The starting design was a nanobody modelled against a Nif11 domain-containing protein from Halomonas, with all three CDRs resting on a largely helical, acidic surface.

Target sequence: MEMINQLQEGPTKAFAKHCFEAHSPEELEKAAEGAPDEAEMEHWGINAGQWEEAVTTALADHRAQQE

Starting nanobody: QVQLQESGGGLVQAGGSLRLSCAASGRTDRIFAMGWFRQAPGKEREFVAAINTRRGTTNYADSVKGRFTISRDNAKNTVYLQMNSLKPEDTAVYYCAAAETAILREENVYWGQGTQVTVSS

The predicted pose of the binder on its target:
């Protein structure tokens, strides 16, 4: 979680950690290609840009570990 | 494993325009953001503009809003920076940047080689 740990403390970082721990890189890739999930944005208190940053940062950290 | 090639820099008079280009190659399917930073002599490198590669949303530094426009071509591997109403203060080396995350963070980007833009009064 090298890139996630560089995020500012707050809900975006917390959601990124959740994404990294709870989802496979394949699931995160599919999510990143689609629209931000409204239920997740509401639950975590984040906007669409924060959602996108969290999902793609978690995906990037997974990819870095696999390579 | 992403390579960035900038072009379009040069010398221009104040009030003029330039268009910078940046072509990405390699594992470009993993890139979620592309954009530009610049560094003037004796200054720290600063963010200029970014575009999201999926949704096309754009973001600009306050110093360039209304004068610079970032865009992306239909091939989706090339971004452009249209720089209008140029000022001597815009003189800098402009660097293309690309990220595997949706936000360009200087710590986590692939860099181009840089292209010089010089605005004379």

Numbering is sequential along each chain, and residues are the binder's unless marked as the target's. Binder R27 and R30 formed salt bridges with target E67, R54 with target E33, R55 with target E52, and R105 with target E53. F32 lay against target A32, T56 and L59, while N108 reached target M3 and Q6. All structures and binding effects here are model predictions, and experiments might show otherwise.

## Mutant 1

With I103L, E107R and N108T, predicted affinity was much lower than for the start. I103 had rested on target E53, and N108 had hydrogen-bonded to target Q6. The mutant found no reliable placement, leaving the cause unclear.

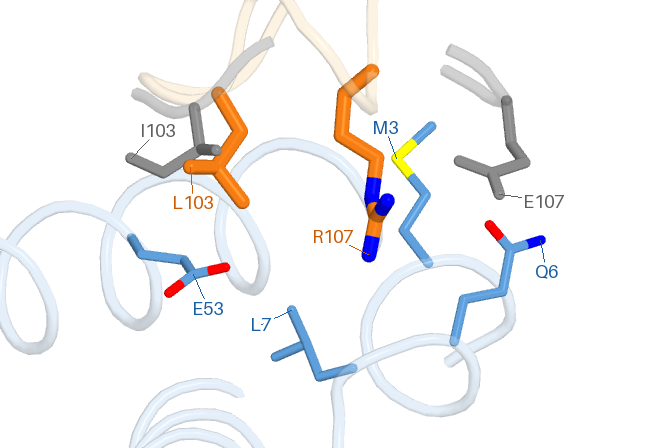
I103L and E107R near target M3, Q6 and E53, with old side chains gray, new ones orange and target residues blue. Throughout, dashed lines are the polar contacts of just the one model drawn; some don't hold up in repeat predictions, and the text doesn't count them.

## Mutant 2

T28V, R30Y, T53I and I103V improved the modelled interface, and this became the working design. Y30 gave up the salt bridge to target E67 but kept packing on target R63 and added a backbone hydrogen bond to it. Removing a positive charge beside that arginine plausibly helped. V103 still met target E53, positions 28 and 53 made no lasting contact, and R54 gained a salt bridge to target E29.

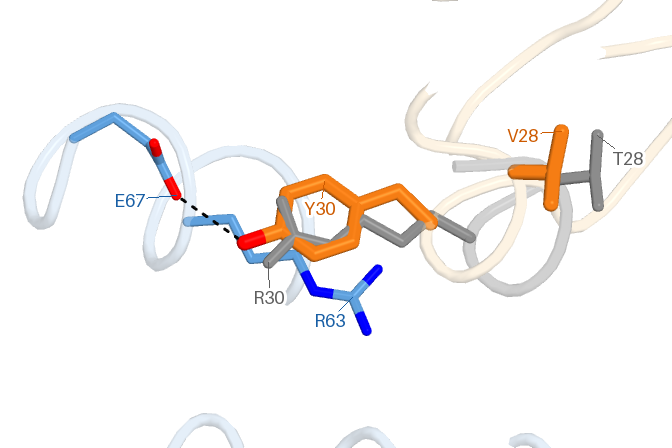
R30Y and T28V, with target R63 and E67.

## Mutant 3

The D29S, Y30R and R105Y mutant was predicted to bind far more weakly. R30 put like charges together again at target R63. Y105 touched target L7 and hydrogen-bonded to target E53, but a neutral ring cannot form a salt bridge. S29 sat clear of the target, and R54 lost target E29.

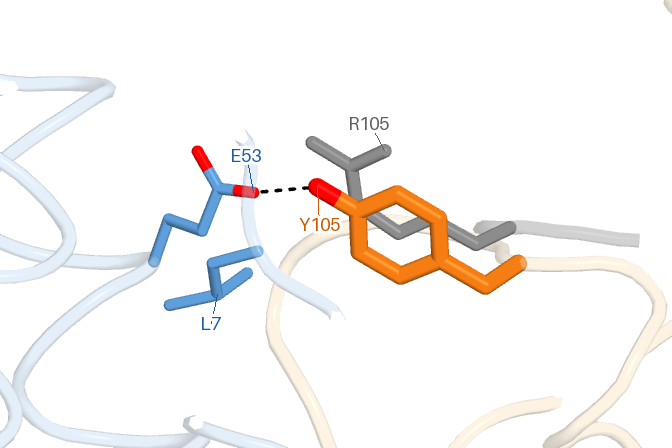
R105Y beside target L7 and E53.

## Mutant 4

Predicted affinity was lower with T101V, E107N and V109A. Their own contacts hardly changed, with V101 still on target T56 and T57. The losses, possibly indirect effects, came elsewhere: R54 left target E29, and N108 left target M3 and Q6.

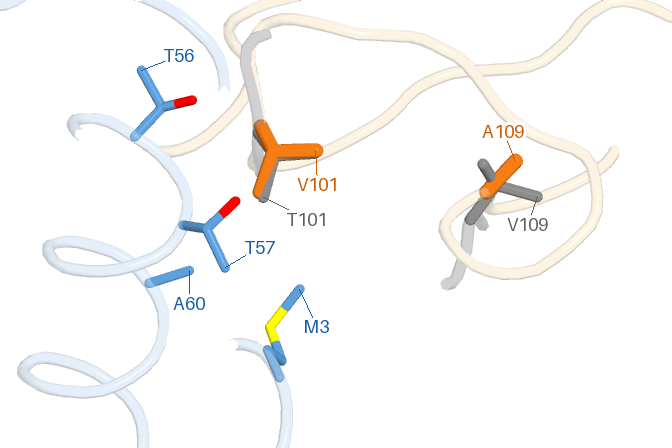
T101V and V109A, with target M3, T56, T57 and A60.

## Mutant 5

D29S, I31L and T101I gave higher predicted affinity and were carried forward. I101 kept target T56 and T57 and also reached target M3, which neither threonine nor valine had done, so its extra nonpolar length may have helped. S29 only grazed the target, L31 stayed off it, and N108 lost its hydrogen bond to target Q6.

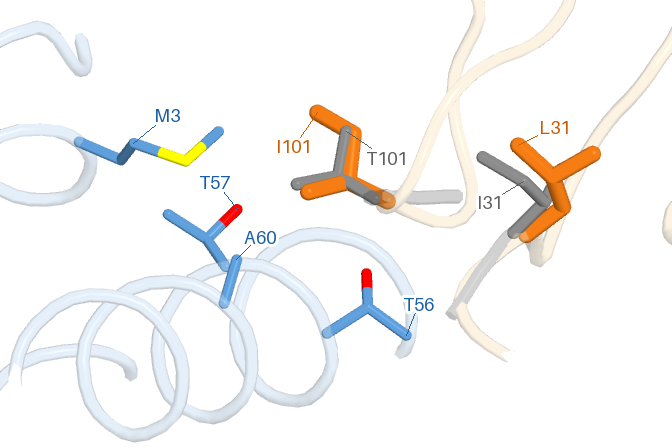
T101I and I31L, with target M3, T56, T57 and A60.

## Mutant 6

After Y30E, N52V, R55N and N108K, the modelled interface deteriorated sharply. No dependable pose emerged, so the new contacts are unknown. R55 had bonded to the backbone of target G34 and paired with target E52, a job for which asparagine lacks the reach and charge.

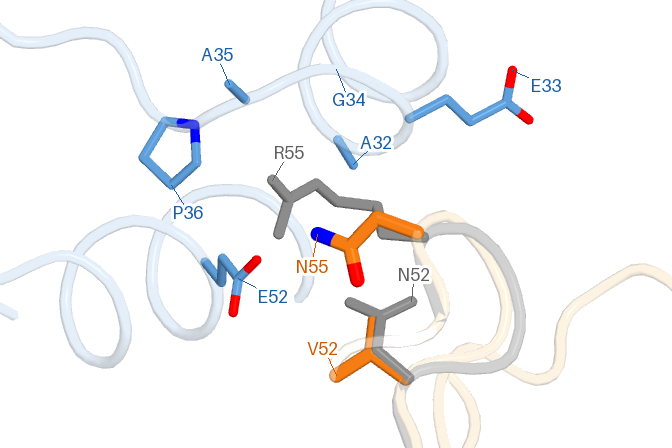
R55N and N52V laid onto the earlier design's pose, near target E33, G34 and E52.

## Mutant 7

Y30W, F32Y, R55K and V103N lowered predicted affinity greatly. The contacts explain little: both rings kept their partners, K55 still paired with target E52, and N103 added a hydrogen bond to target E53. R54 did lose target E29, and the hydroxyl of Y32 may suit its mostly nonpolar patch poorly.

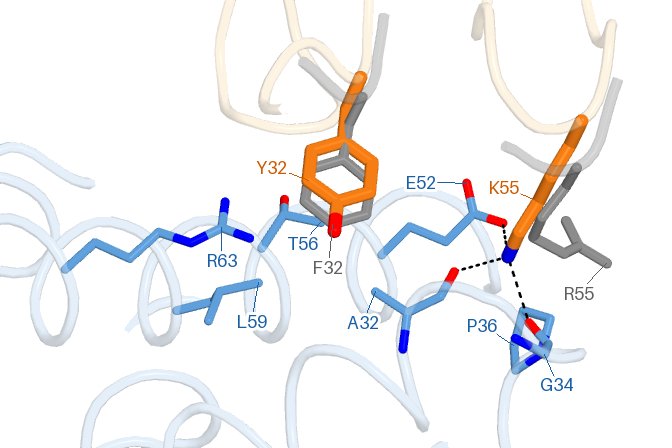
R55K and F32Y, with target A32, G34, E52, T56 and L59.

## Mutant 8

Combining F32M, N52D, R54K and A102N led to much weaker predicted binding. M32 held target T56 but lost target A32 and L59. D52 placed a negative charge near target E52, and K54 touched target E33 without arginine's salt bridges. These changes probably outweighed a new hydrogen bond from N102 to target T56.

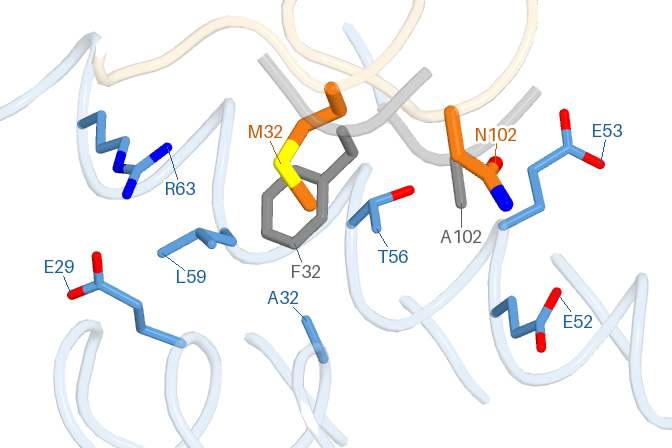
F32M and A102N, with target A32, E52, T56 and L59.

## Mutant 9

With A99S, E107Y and V109A, the nanobody was predicted to bind more tightly, giving the next working design. E107 had made no lasting contact, whereas Y107 lay against target M3 and Q6. The added aromatic surface is the likeliest reason, since positions 99 and 109 stayed off the target. I101 also traded target T56 for target E53.

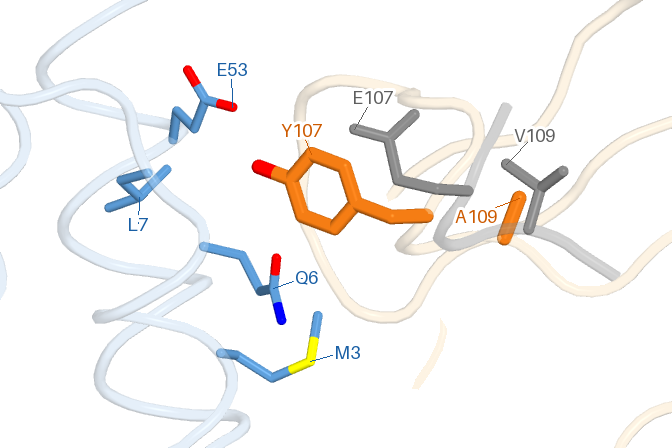
E107Y and V109A, with target M3, Q6, L7 and E53.

## Mutant 10

The modelled interface deteriorated badly under Y30R, F32Y, T57S and Y107Q. R30 regained target E67 but again crowded the positive charge of target R63. Q107 lost target M3 and only brushed target Q6. Y32 kept its partners, S57 skimmed target E52, and R54 lost target E29.

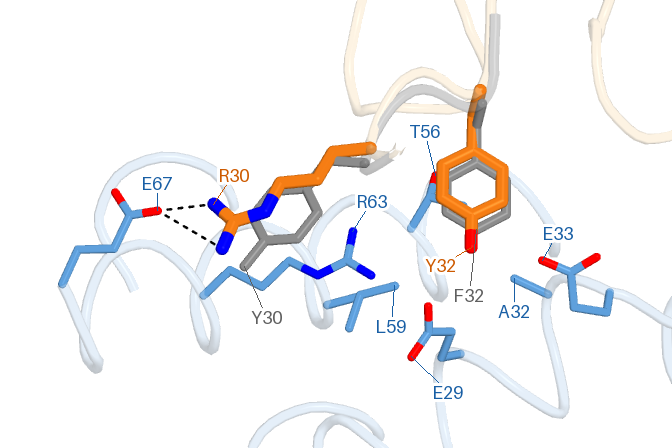
F32Y and Y30R, with target A32, T56, L59, R63 and E67.

## Mutant 11

S29H, Y30K and R54K reduced predicted affinity. K30 kept the contacts with target R63 and added a salt bridge to target E67, while H29 touched nothing steadily. K54 lost the pairing with target E29 and E33, suggesting that arginine's broad charged tip matters here.

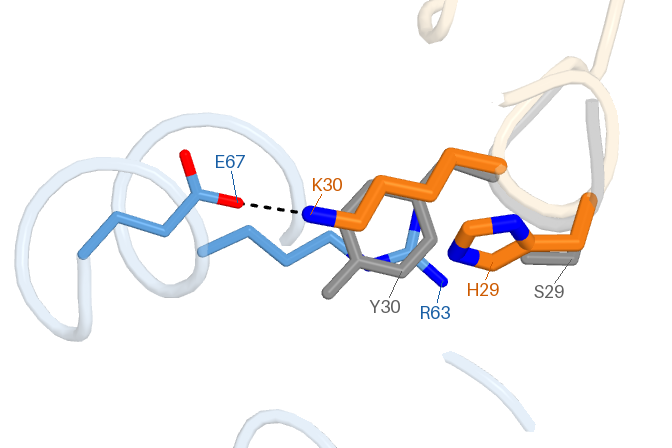
Y30K and S29H, with target R63 and E67.

## Mutant 12

For R27Y, R54N, R55Y and I101T, predicted affinity fell steeply. Replacing the arginines removed salt bridges to target E67, E29, E33 and E52, a likely cost on so acidic a surface, although Y55 still bonded to the target backbone. T101 retained only target T57, and Y107 slipped off target M3.

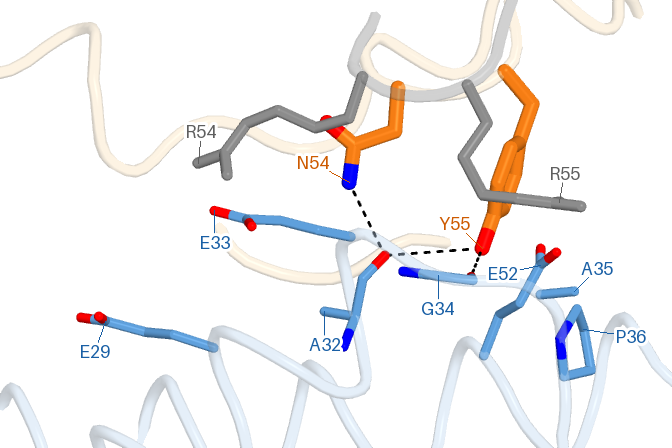
R55Y and R54N, with target E29, E33, G34 and E52.

## Mutant 13

Y30F, F32V, I101P and Y107S were together predicted to bind much more weakly. F30 and P101 still packed on the target, but small V32 scarcely reached it, and S107 swapped ring packing for a hydrogen bond to target Q6. The pose shifted and R54 lost its salt bridges, perhaps because the smaller side chains anchored it less well.

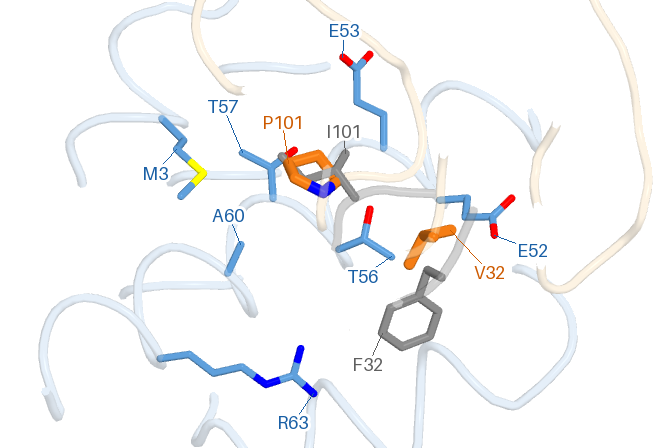
I101P and F32V, with target M3, E52, T56, T57 and A60.

## Mutant 14

R27L, N52W and A102G brought a large drop in predicted affinity. The complex could not be placed with confidence. Leucine cannot replace the charge pairing of R27 with target E67, and glycine lacks the methyl that A102 set against target E52 and T56, but the cause remains uncertain.

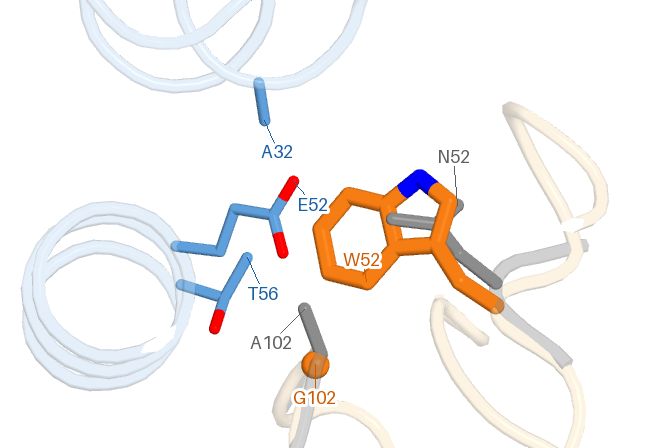
A102G and N52W near target A32, E52 and T56.

## Mutant 15

With Y30F, A102L and R105K, the modelled interface deteriorated greatly. L102 kept alanine's contacts and K105 still paired with target E53. F30 lost the backbone hydrogen bond to target R63, and I101 lost target M3, but such modest changes do not readily explain so large a drop.

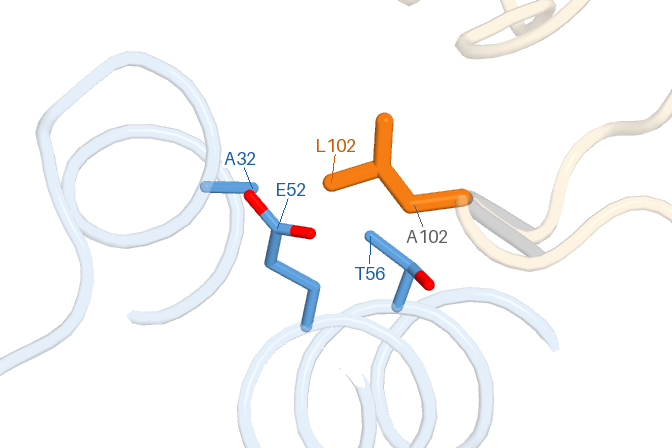
A102L beside target A32, E52 and T56.

## Mutant 16

Predicted binding was far weaker for R27P, N52R and N108L, and no trustworthy pose resulted. Proline removed the charge that had paired with target E67, while N52 and N108 had only grazed the target. Every mutant altering binder N52 fared much worse, though each carried other mutations.

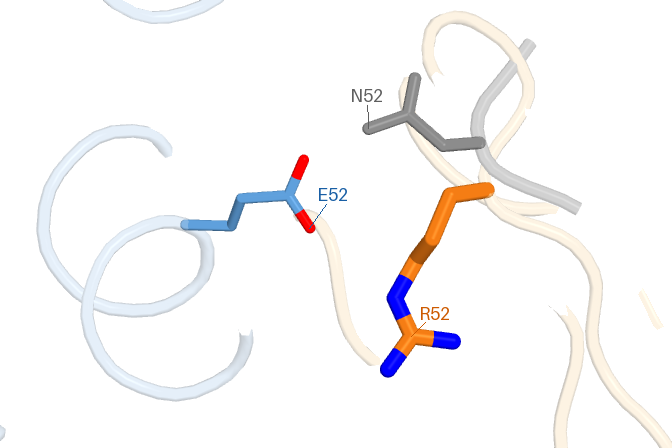
N52R beside target E52.

## Mutant 17

R27L, R55V and A102T left predicted affinity lower. L27 lost target E67, and V55 lost both target E52 and the G34 backbone. T102 added hydrogen bonds to the backbone of target E52 and E53, apparently too little to compensate.

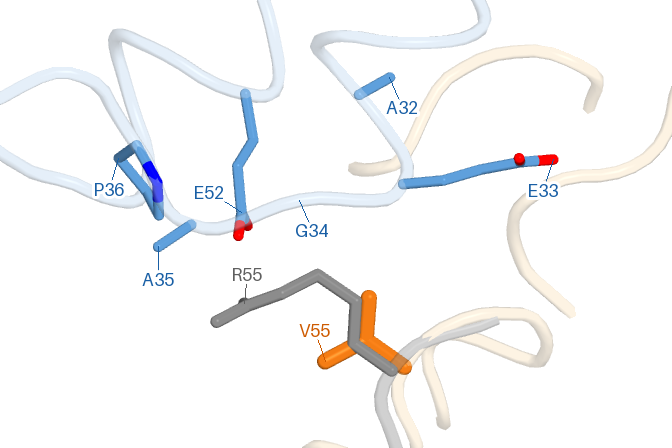
R55V near target A32, E33, G34 and E52.

## What the predictions favor

The best design was mutant 9, which included the mutations of mutants 2 and 5. It had a confidently modelled interface and much higher predicted affinity than the start.

Final nanobody: QVQLQESGGGLVQAGGSLRLSCAASGRVSYLFAMGWFRQAPGKEREFVAAINIRRGTTNYADSVKGRFTISRDNAKNTVYLQMNSLKPEDTAVYYCAASEIAVLREYNAYWGQGTQVTVSS

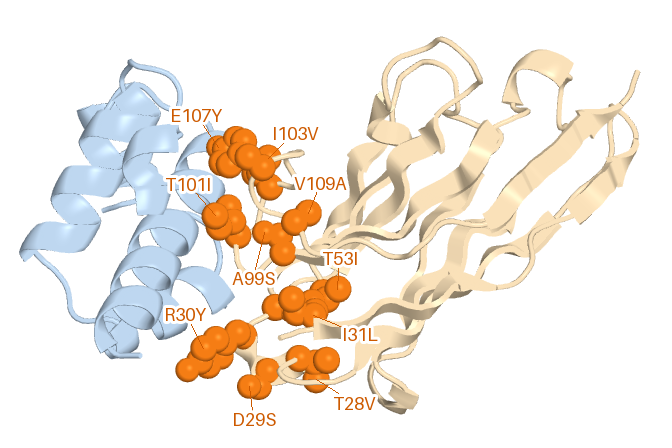
The final complex, target pale blue and binder pale orange, with side chains changed from the start as orange spheres.

Mutations always came in groups, so each position's role is an inference. The predictions favor arginines facing the target's glutamates: R27 at E67, R54 at E29 and E33, R55 at E52 and the G34 backbone, and R105 at E53. Beside target R63, they favor a neutral tyrosine at binder position 30.

The favored packing comes from F32 on target A32, T56 and L59, I101 on target M3 and T57, and Y107 on target M3 and Q6. Compact A102 and V103 suit the target helix around E52, E53 and T56.

The predictions argue against replacing those arginines, even with lysine, shrinking the side chains at binder positions 32, 101 and 107, or putting a charge at binder positions 30 or 52. Extra hydrogen bonds did not rescue mutants that gave up salt bridges or packing.